Single swaps in a minibinder against a Nitrosospira avidin family protein

The starting design was a 70-residue helical minibinder, set against an avidin family protein from an unclassified Nitrosospira.

Target sequence: MIVFCSAGVSASSIDPPMLGNAKRISGKWVGHYECFDGKTGVTLMLTGHKNGKVEGSFSFYPMSSSADMATGRFALVGFYYYDGSMILDSGAWIEKPEGHETISLRGKVNPEFDTFTGTVPECFNAEFSLEKMQRLHYDKTLD

Starting binder: MSRKERIKIILKYALELAEEKGDKEIVKILKEALKNNGSSHFFKKLYAKVENNEEGIKILKEAMEKFKKQ

This is the structural model for those sequences.
């Protein structure tokens, strides 16, 4: 259990238990959202830091047999805040398909650090929901 | 369905909604968008025109939801 700073903070919305938890953002987050491009699969590879900085990548790909759905990847930078909110902005393209734009994500991470939900401003506040993938263990074969 | 066809259908839904609401500003923006839906940076340009227009954002979101249900 992480030791928390509490009670002495003037901002009533700040949750001390989340102050040292930004590193728990690190990992793989998977889900989808739907914009003008259709239903789009999403994978984030994120690294969270003690100071709240978050960085990584946003990968997108088709979730159905649409012939026009492209695959691409761009950098993400942003912050995880004490209240559980997270804001991720796009950076440079890593793999840019023709005719596509980057997006940003604004939302909340739940206290268990397994769900990130929110909206995509560039897609007129369309909603997204992502789940953090659990570490896959070889241990299932040793059961 | 192609990406361009999908965009055009969603914009037509949004235009219908804007006309029903009598929102002349959003109607003008959407008519321009329908002319230019294949242009470079289309979504970025459209978002820039409506990002500070709460009703425009709602209209476009509702149009996308209508498309999802068909």

The binder sat across several target loops and the strands beside them. From its helix 1, R3 formed a salt bridge with target D37, while R6, I7 and I10 lay against target F36. Binder H41, in a loop, and K44, in helix 3, met target E101. Further along helix 3, F43 touched target F36, and L46, Y47 and V50 gathered around target F124. Helix 4 brought I57, L60 and M64 to that same F124, and K61 to target N125 and E127.

All structures and binding effects here were computed, and none was measured. Each mutant carried one swap in the binder and was compared with the best design so far.

1. As a result of H41Q, predicted affinity decreased. The histidine in the binder's loop had hydrogen bonded to target E101, which the glutamine only grazed. Binder F42 and F43 picked up backbone hydrogen bonds to E101, but binder K61 lost its salt bridge to target E127 and M64 left target F124. Glutamine can donate hydrogen bonds too, so the histidine's shape may have mattered.

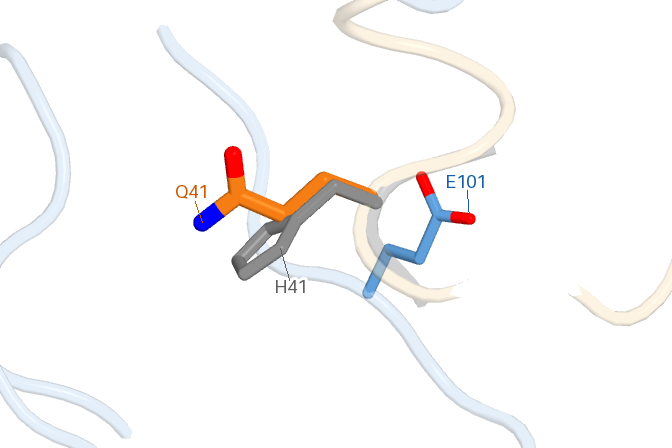
H41Q beside target E101, with the old binder laid onto the new pose, the old side chain gray, the new one orange and target residues blue. In every panel, a dashed line is a polar contact in that particular model; the text counts only contacts that most of the models share.

2. Modelled affinity following V50R turned out far lower. The valine in helix 3 had rested on target F124, whereas the arginine just brushed target N125. The binder moved, gaining helix 1 contacts with target H100 and D37, while its L46 came off F124 and its H41 lost the bond to target E101. A long, charged side chain was probably a poor substitute for a compact, greasy one beside an aromatic ring.

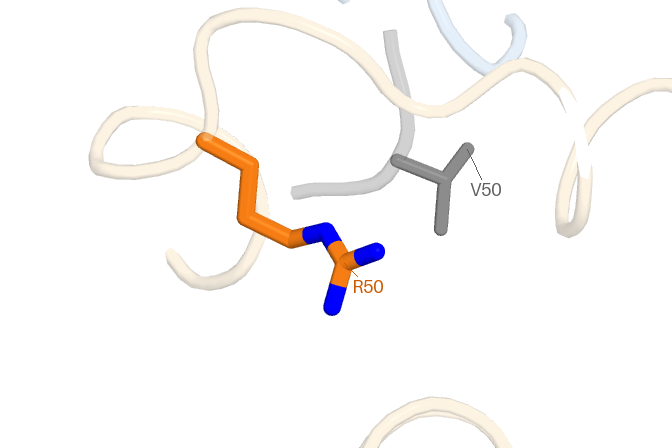
V50R, with the old binder laid onto the new pose and no target residue near enough to draw.

3. The thing to know about K44E is that it greatly weakened the predicted interaction with the target. The lysine in helix 3 had lain against target E101, but the glutamate hardly reached either E101 or target E122. Binder H41 also lost its hydrogen bond to E101, and Y47 lost touch with E122. Charge repulsion is the natural inference, since the swap put an acid near two others.

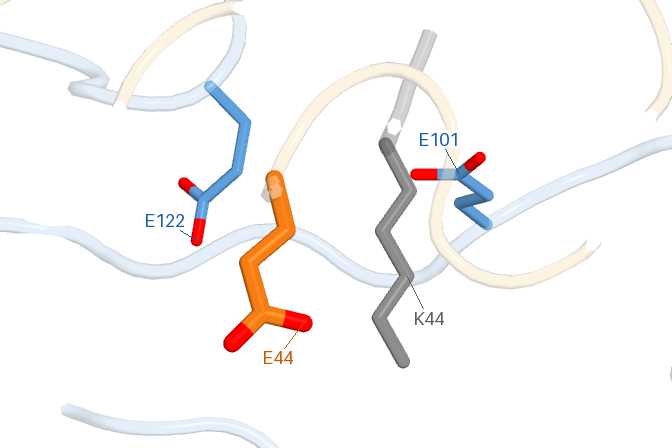
K44E with target E101 and E122.

4. With K61S, computed affinity fell. From helix 4, the lysine had lain along target N125, hydrogen bonded to its backbone and formed a salt bridge with target E127. Serine kept none of this and made only glancing contact with target F124. It presumably lacked both the reach and the charge for the job.

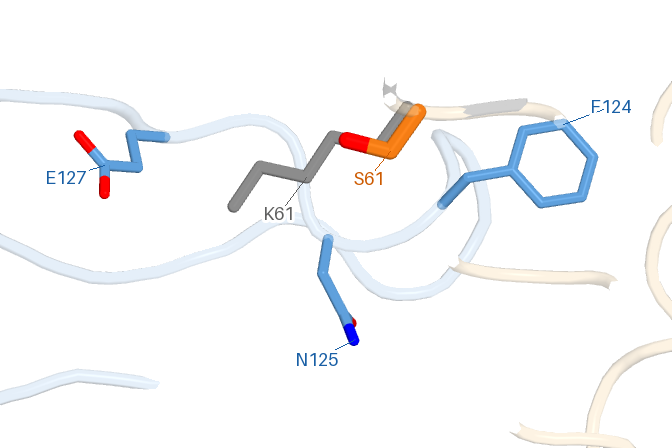
K61S with target F124, N125 and E127.

5. Predicted binding after L60K came out much weaker. The leucine in helix 4 had been one of the hydrophobic residues surrounding target F124. The mutant could not be placed reliably on the target, so there were no new contacts to read. Burying a charged amine in that nonpolar cluster would plausibly be costly.

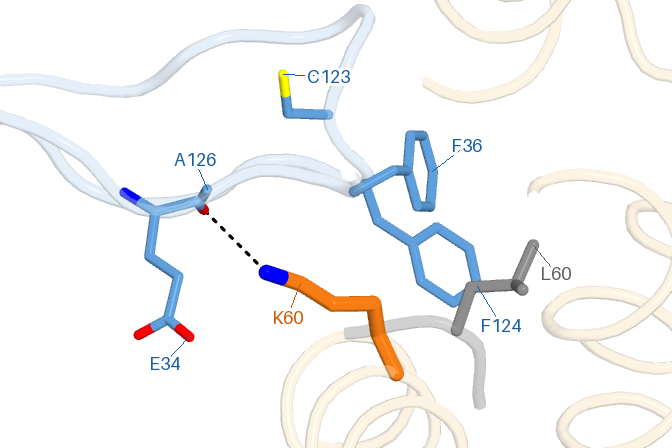
L60K with target E34, F36, C123, F124 and A126.

6. What I57A did was sharply weaken the modelled interaction. The isoleucine, also in helix 4, had covered target F124 and N125, and with alanine the binder's position became uncertain. Alanine is nonpolar and suits a helix, so the likelier problem was too little bulk to fill the space.

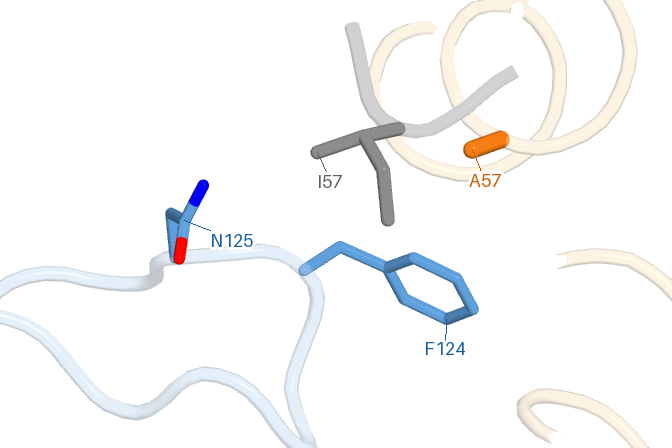
I57A with target F124 and N125.

7. As a result of L60N, expected affinity dropped steeply. The leucine's contact with target F124 again gave way to a complex too uncertain to interpret. Asparagine is close to leucine in size and has no charge, which suggests that even a neutral polar group was unwelcome here.

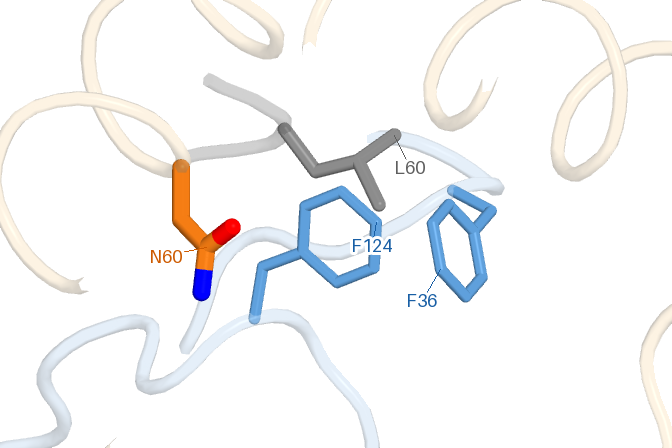
L60N with target F36 and F124.

8. Predicted affinity following I57V was about unchanged. Valine touched target F124 and N125 just as isoleucine had. Taken with the alanine mutant, this suggested that the position could spare one carbon as long as a branched hydrophobic side chain remained. With no clear gain, the starting design remained the best design so far.

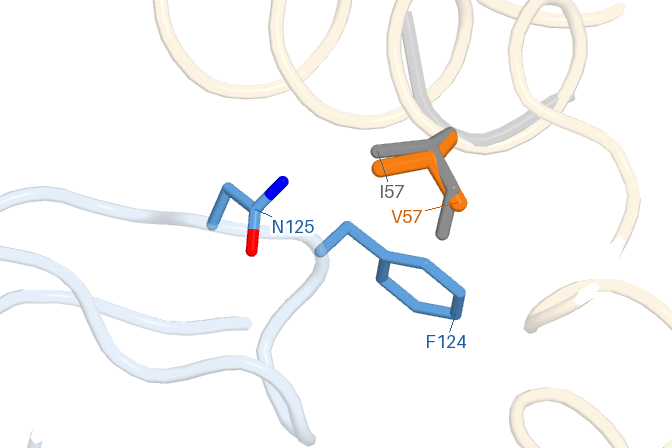
I57V with target F124 and N125.

9. The point about Y47K is that it left the computed interaction far weaker. The tyrosine in helix 3 had spanned target P121, E122 and F124. Lysine still reached P121 and E122 but no longer met F124. A positive charge near a glutamate might look attractive, yet it apparently could not replace a broad ring against the phenylalanine.

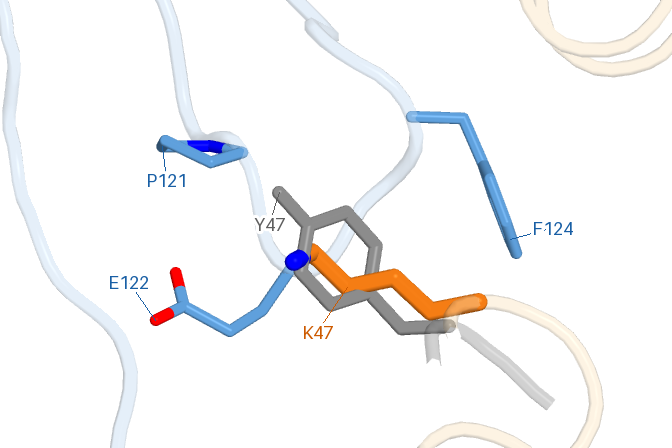
Y47K with target P121, E122 and F124.

10. As a result of M64F, predicted affinity increased. The methionine in helix 4 had touched target C35, F36, C123 and F124. Phenylalanine kept C35 and F36 and traded the others for target E34 and A126. Binder R6 gained a hydrogen bond to the backbone of C35, while binder K68 lost contact with E34. A flat, rigid ring may have filled this spot better than a flexible chain. This mutant became the best design so far, and F64 was carried forward.

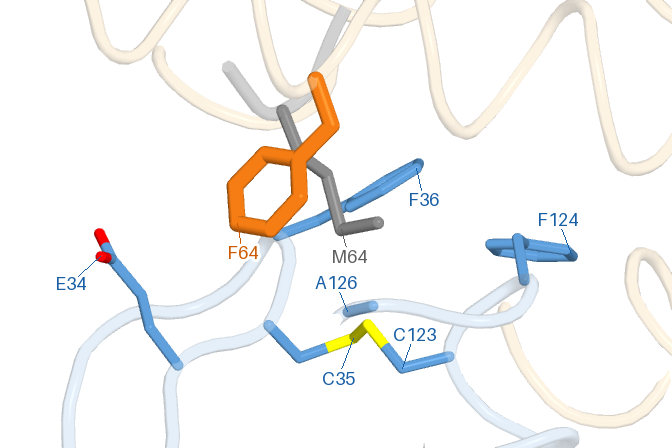
M64F with target E34, C35, F36, C123, F124 and A126.

11. Modelled affinity following I10M turned out much lower. Methionine touched target F36 from helix 1, as isoleucine had, but the binder settled differently. Its R6 lost a salt bridge to target E34 and the hydrogen bond to the backbone of target C35, and new bonds to target G99 and E101 evidently did not compensate. The position seemed to need a particular shape as well as a nonpolar surface.

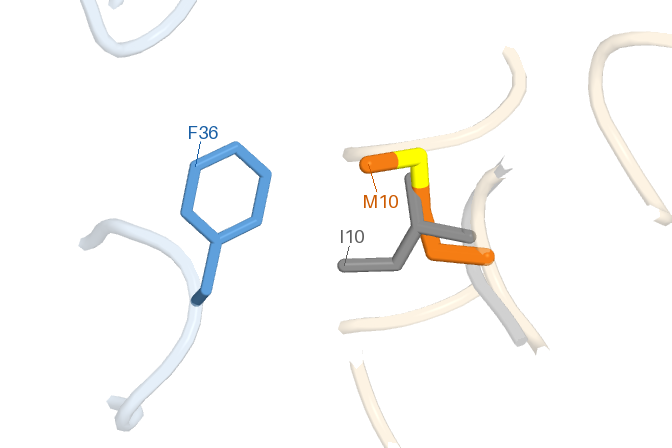
I10M with target F36, the old binder laid onto the new pose.

12. The thing about R6K is that it severely weakened the predicted interaction. In the best design so far, this helix 1 arginine formed a salt bridge with target E34, hydrogen bonded to the backbone of target C35 and F36, and leaned on target D37. With lysine, no dependable binding arrangement emerged. The charge was the same, so what went missing was probably the guanidinium group's ability to bond with several partners at once.

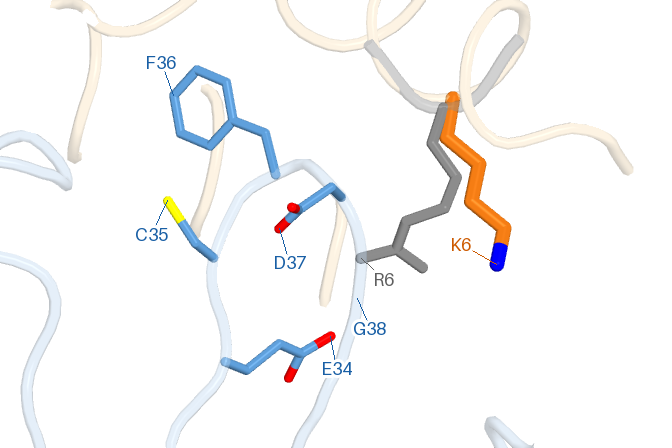
R6K with target E34, C35, F36, D37 and G38, the mutant laid onto the earlier design's pose.

13. With L60I, computed affinity decreased sharply. The leucine by now touched both target F36 and F124, but isoleucine reached only F124. The binder changed position, with its R6 letting go of target E34 and C35 and pairing with target D37. As the lysine and asparagine mutants had also fared badly, this site appeared to want both leucine's nonpolar character and its branching pattern.

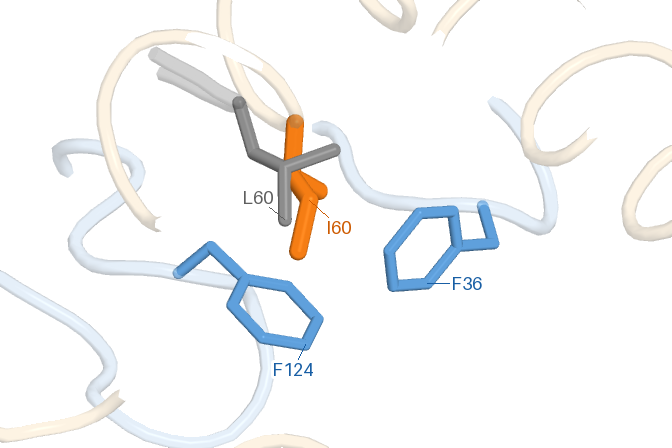
L60I with target F36 and F124.

14. Predicted affinity following R3K turned out higher. The arginine in helix 1 had touched target D37 and formed a salt bridge with it. Lysine lay against target D37 and D68 without that bridge, so the contacts did not really explain the gain, although a positive charge stayed near both acids. K3 was carried forward with F64 in the new best design so far.

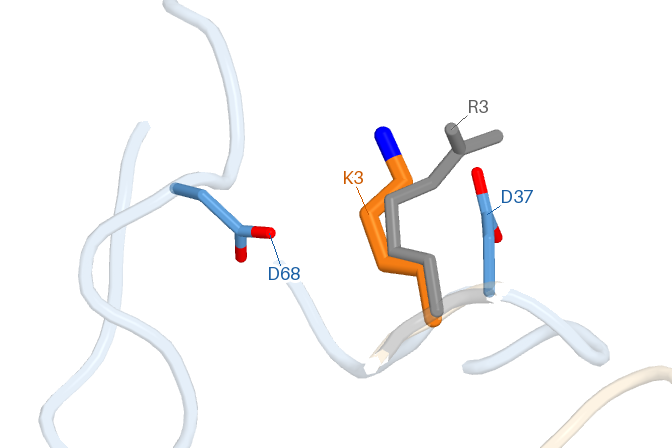
R3K with target D37 and D68.

15. What I10P did was weaken the modelled interaction drastically. The isoleucine had rested on target F36, and the proline mutant had no trustworthy placement on the target. Proline lacks the backbone NH that a helix relies on, so it may have distorted helix 1 as well as changing the shape presented to F36.

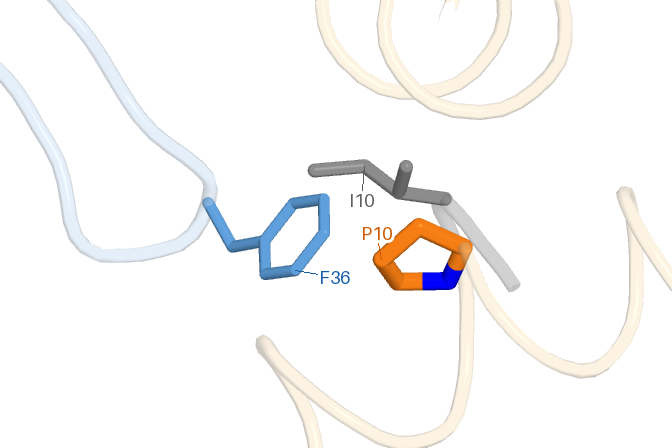
I10P with target F36.

16. As a result of I10W, expected affinity fell a long way. Tryptophan kept isoleucine's contact with target F36 and also reached target F124, but the binder was displaced. Its K3 and R6 gained salt bridges to target D37, while R6 lost target E34 and H41 lost its bond to target E101. The large ring probably crowded a space that suited isoleucine, in keeping with the tight shape preference suggested by methionine and proline.

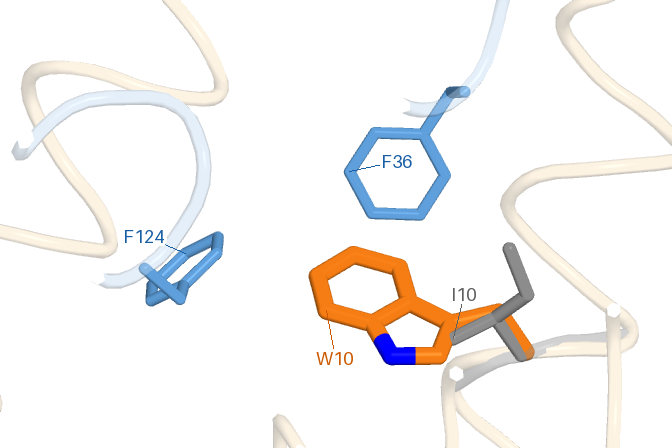
I10W with target F36 and F124, the old binder laid onto the new pose.

17. Computed affinity after K61R came out far lower. Arginine lay against target N125 and A126, but lost the lysine's hydrogen bond to the N125 backbone and its salt bridge with target E127. Serine had lost those same bonds, so lysine's length and compact tip seemed to fit here in a way that positive charge alone could not reproduce.

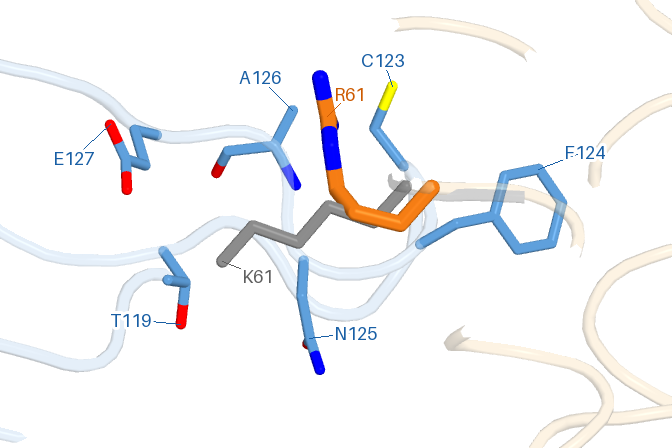
K61R with target T119, C123, F124, N125, A126 and E127.

18. The thing to know about F64Y is that it greatly weakened the predicted interaction. Tyrosine still touched target E34 and F36 and added hydrogen bonds to E34 and the backbone of target C35, but lost phenylalanine's contact with target A126. Meanwhile, binder R6 lost its salt bridge to E34 and H41 its bond to target E101. The hydroxyl may have competed with R6 at a site better served by a plain ring.

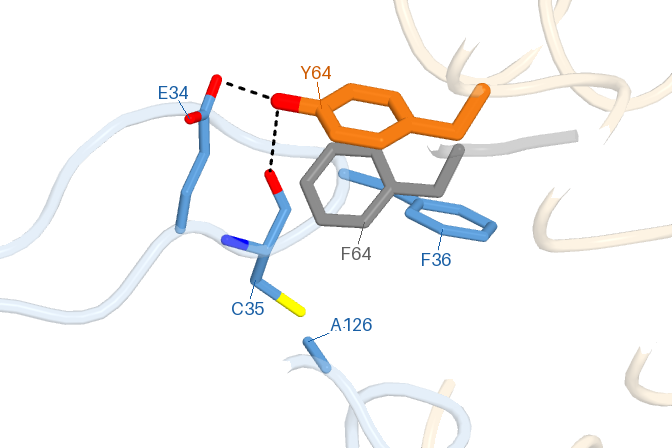
F64Y with target E34, C35, F36 and A126.

The best design overall carried M64F and R3K. Its interface was modelled with confidence, and it was predicted to bind far better than the starting design.

Final binder: MSKKERIKIILKYALELAEEKGDKEIVKILKEALKNNGSSHFFKKLYAKVENNEEGIKILKEAFEKFKKQ

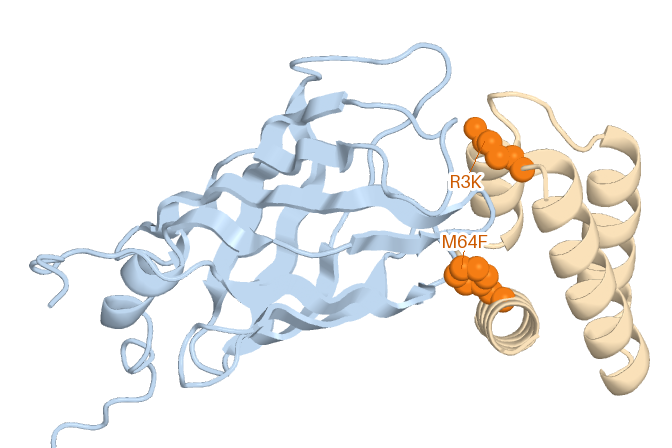
The whole final complex, with the target pale blue, the binder pale orange and the side chains that differ from the start as orange spheres.

The predictions favored a close hydrophobic fit around target F36 and F124. On the binder, that meant isoleucine at 10, tyrosine at 47, valine at 50, isoleucine or valine at 57, leucine at 60 and phenylalanine at 64. Binder I7, F43 and L46 also lined this patch but were not tested.

Around it, the predictions favored specific polar partners: binder R6 for target E34 and the neighboring backbone, K61 for target N125 and E127, H41 and K44 for target E101, and K3 near target D37 and D68. They argued against polar or charged groups in the hydrophobic patch, an acid at binder position 44, alanine at 57, and proline or extra bulk at 10. Similar side chains were often not interchangeable, with lysine preferred at binder positions 3 and 61 but arginine at 6.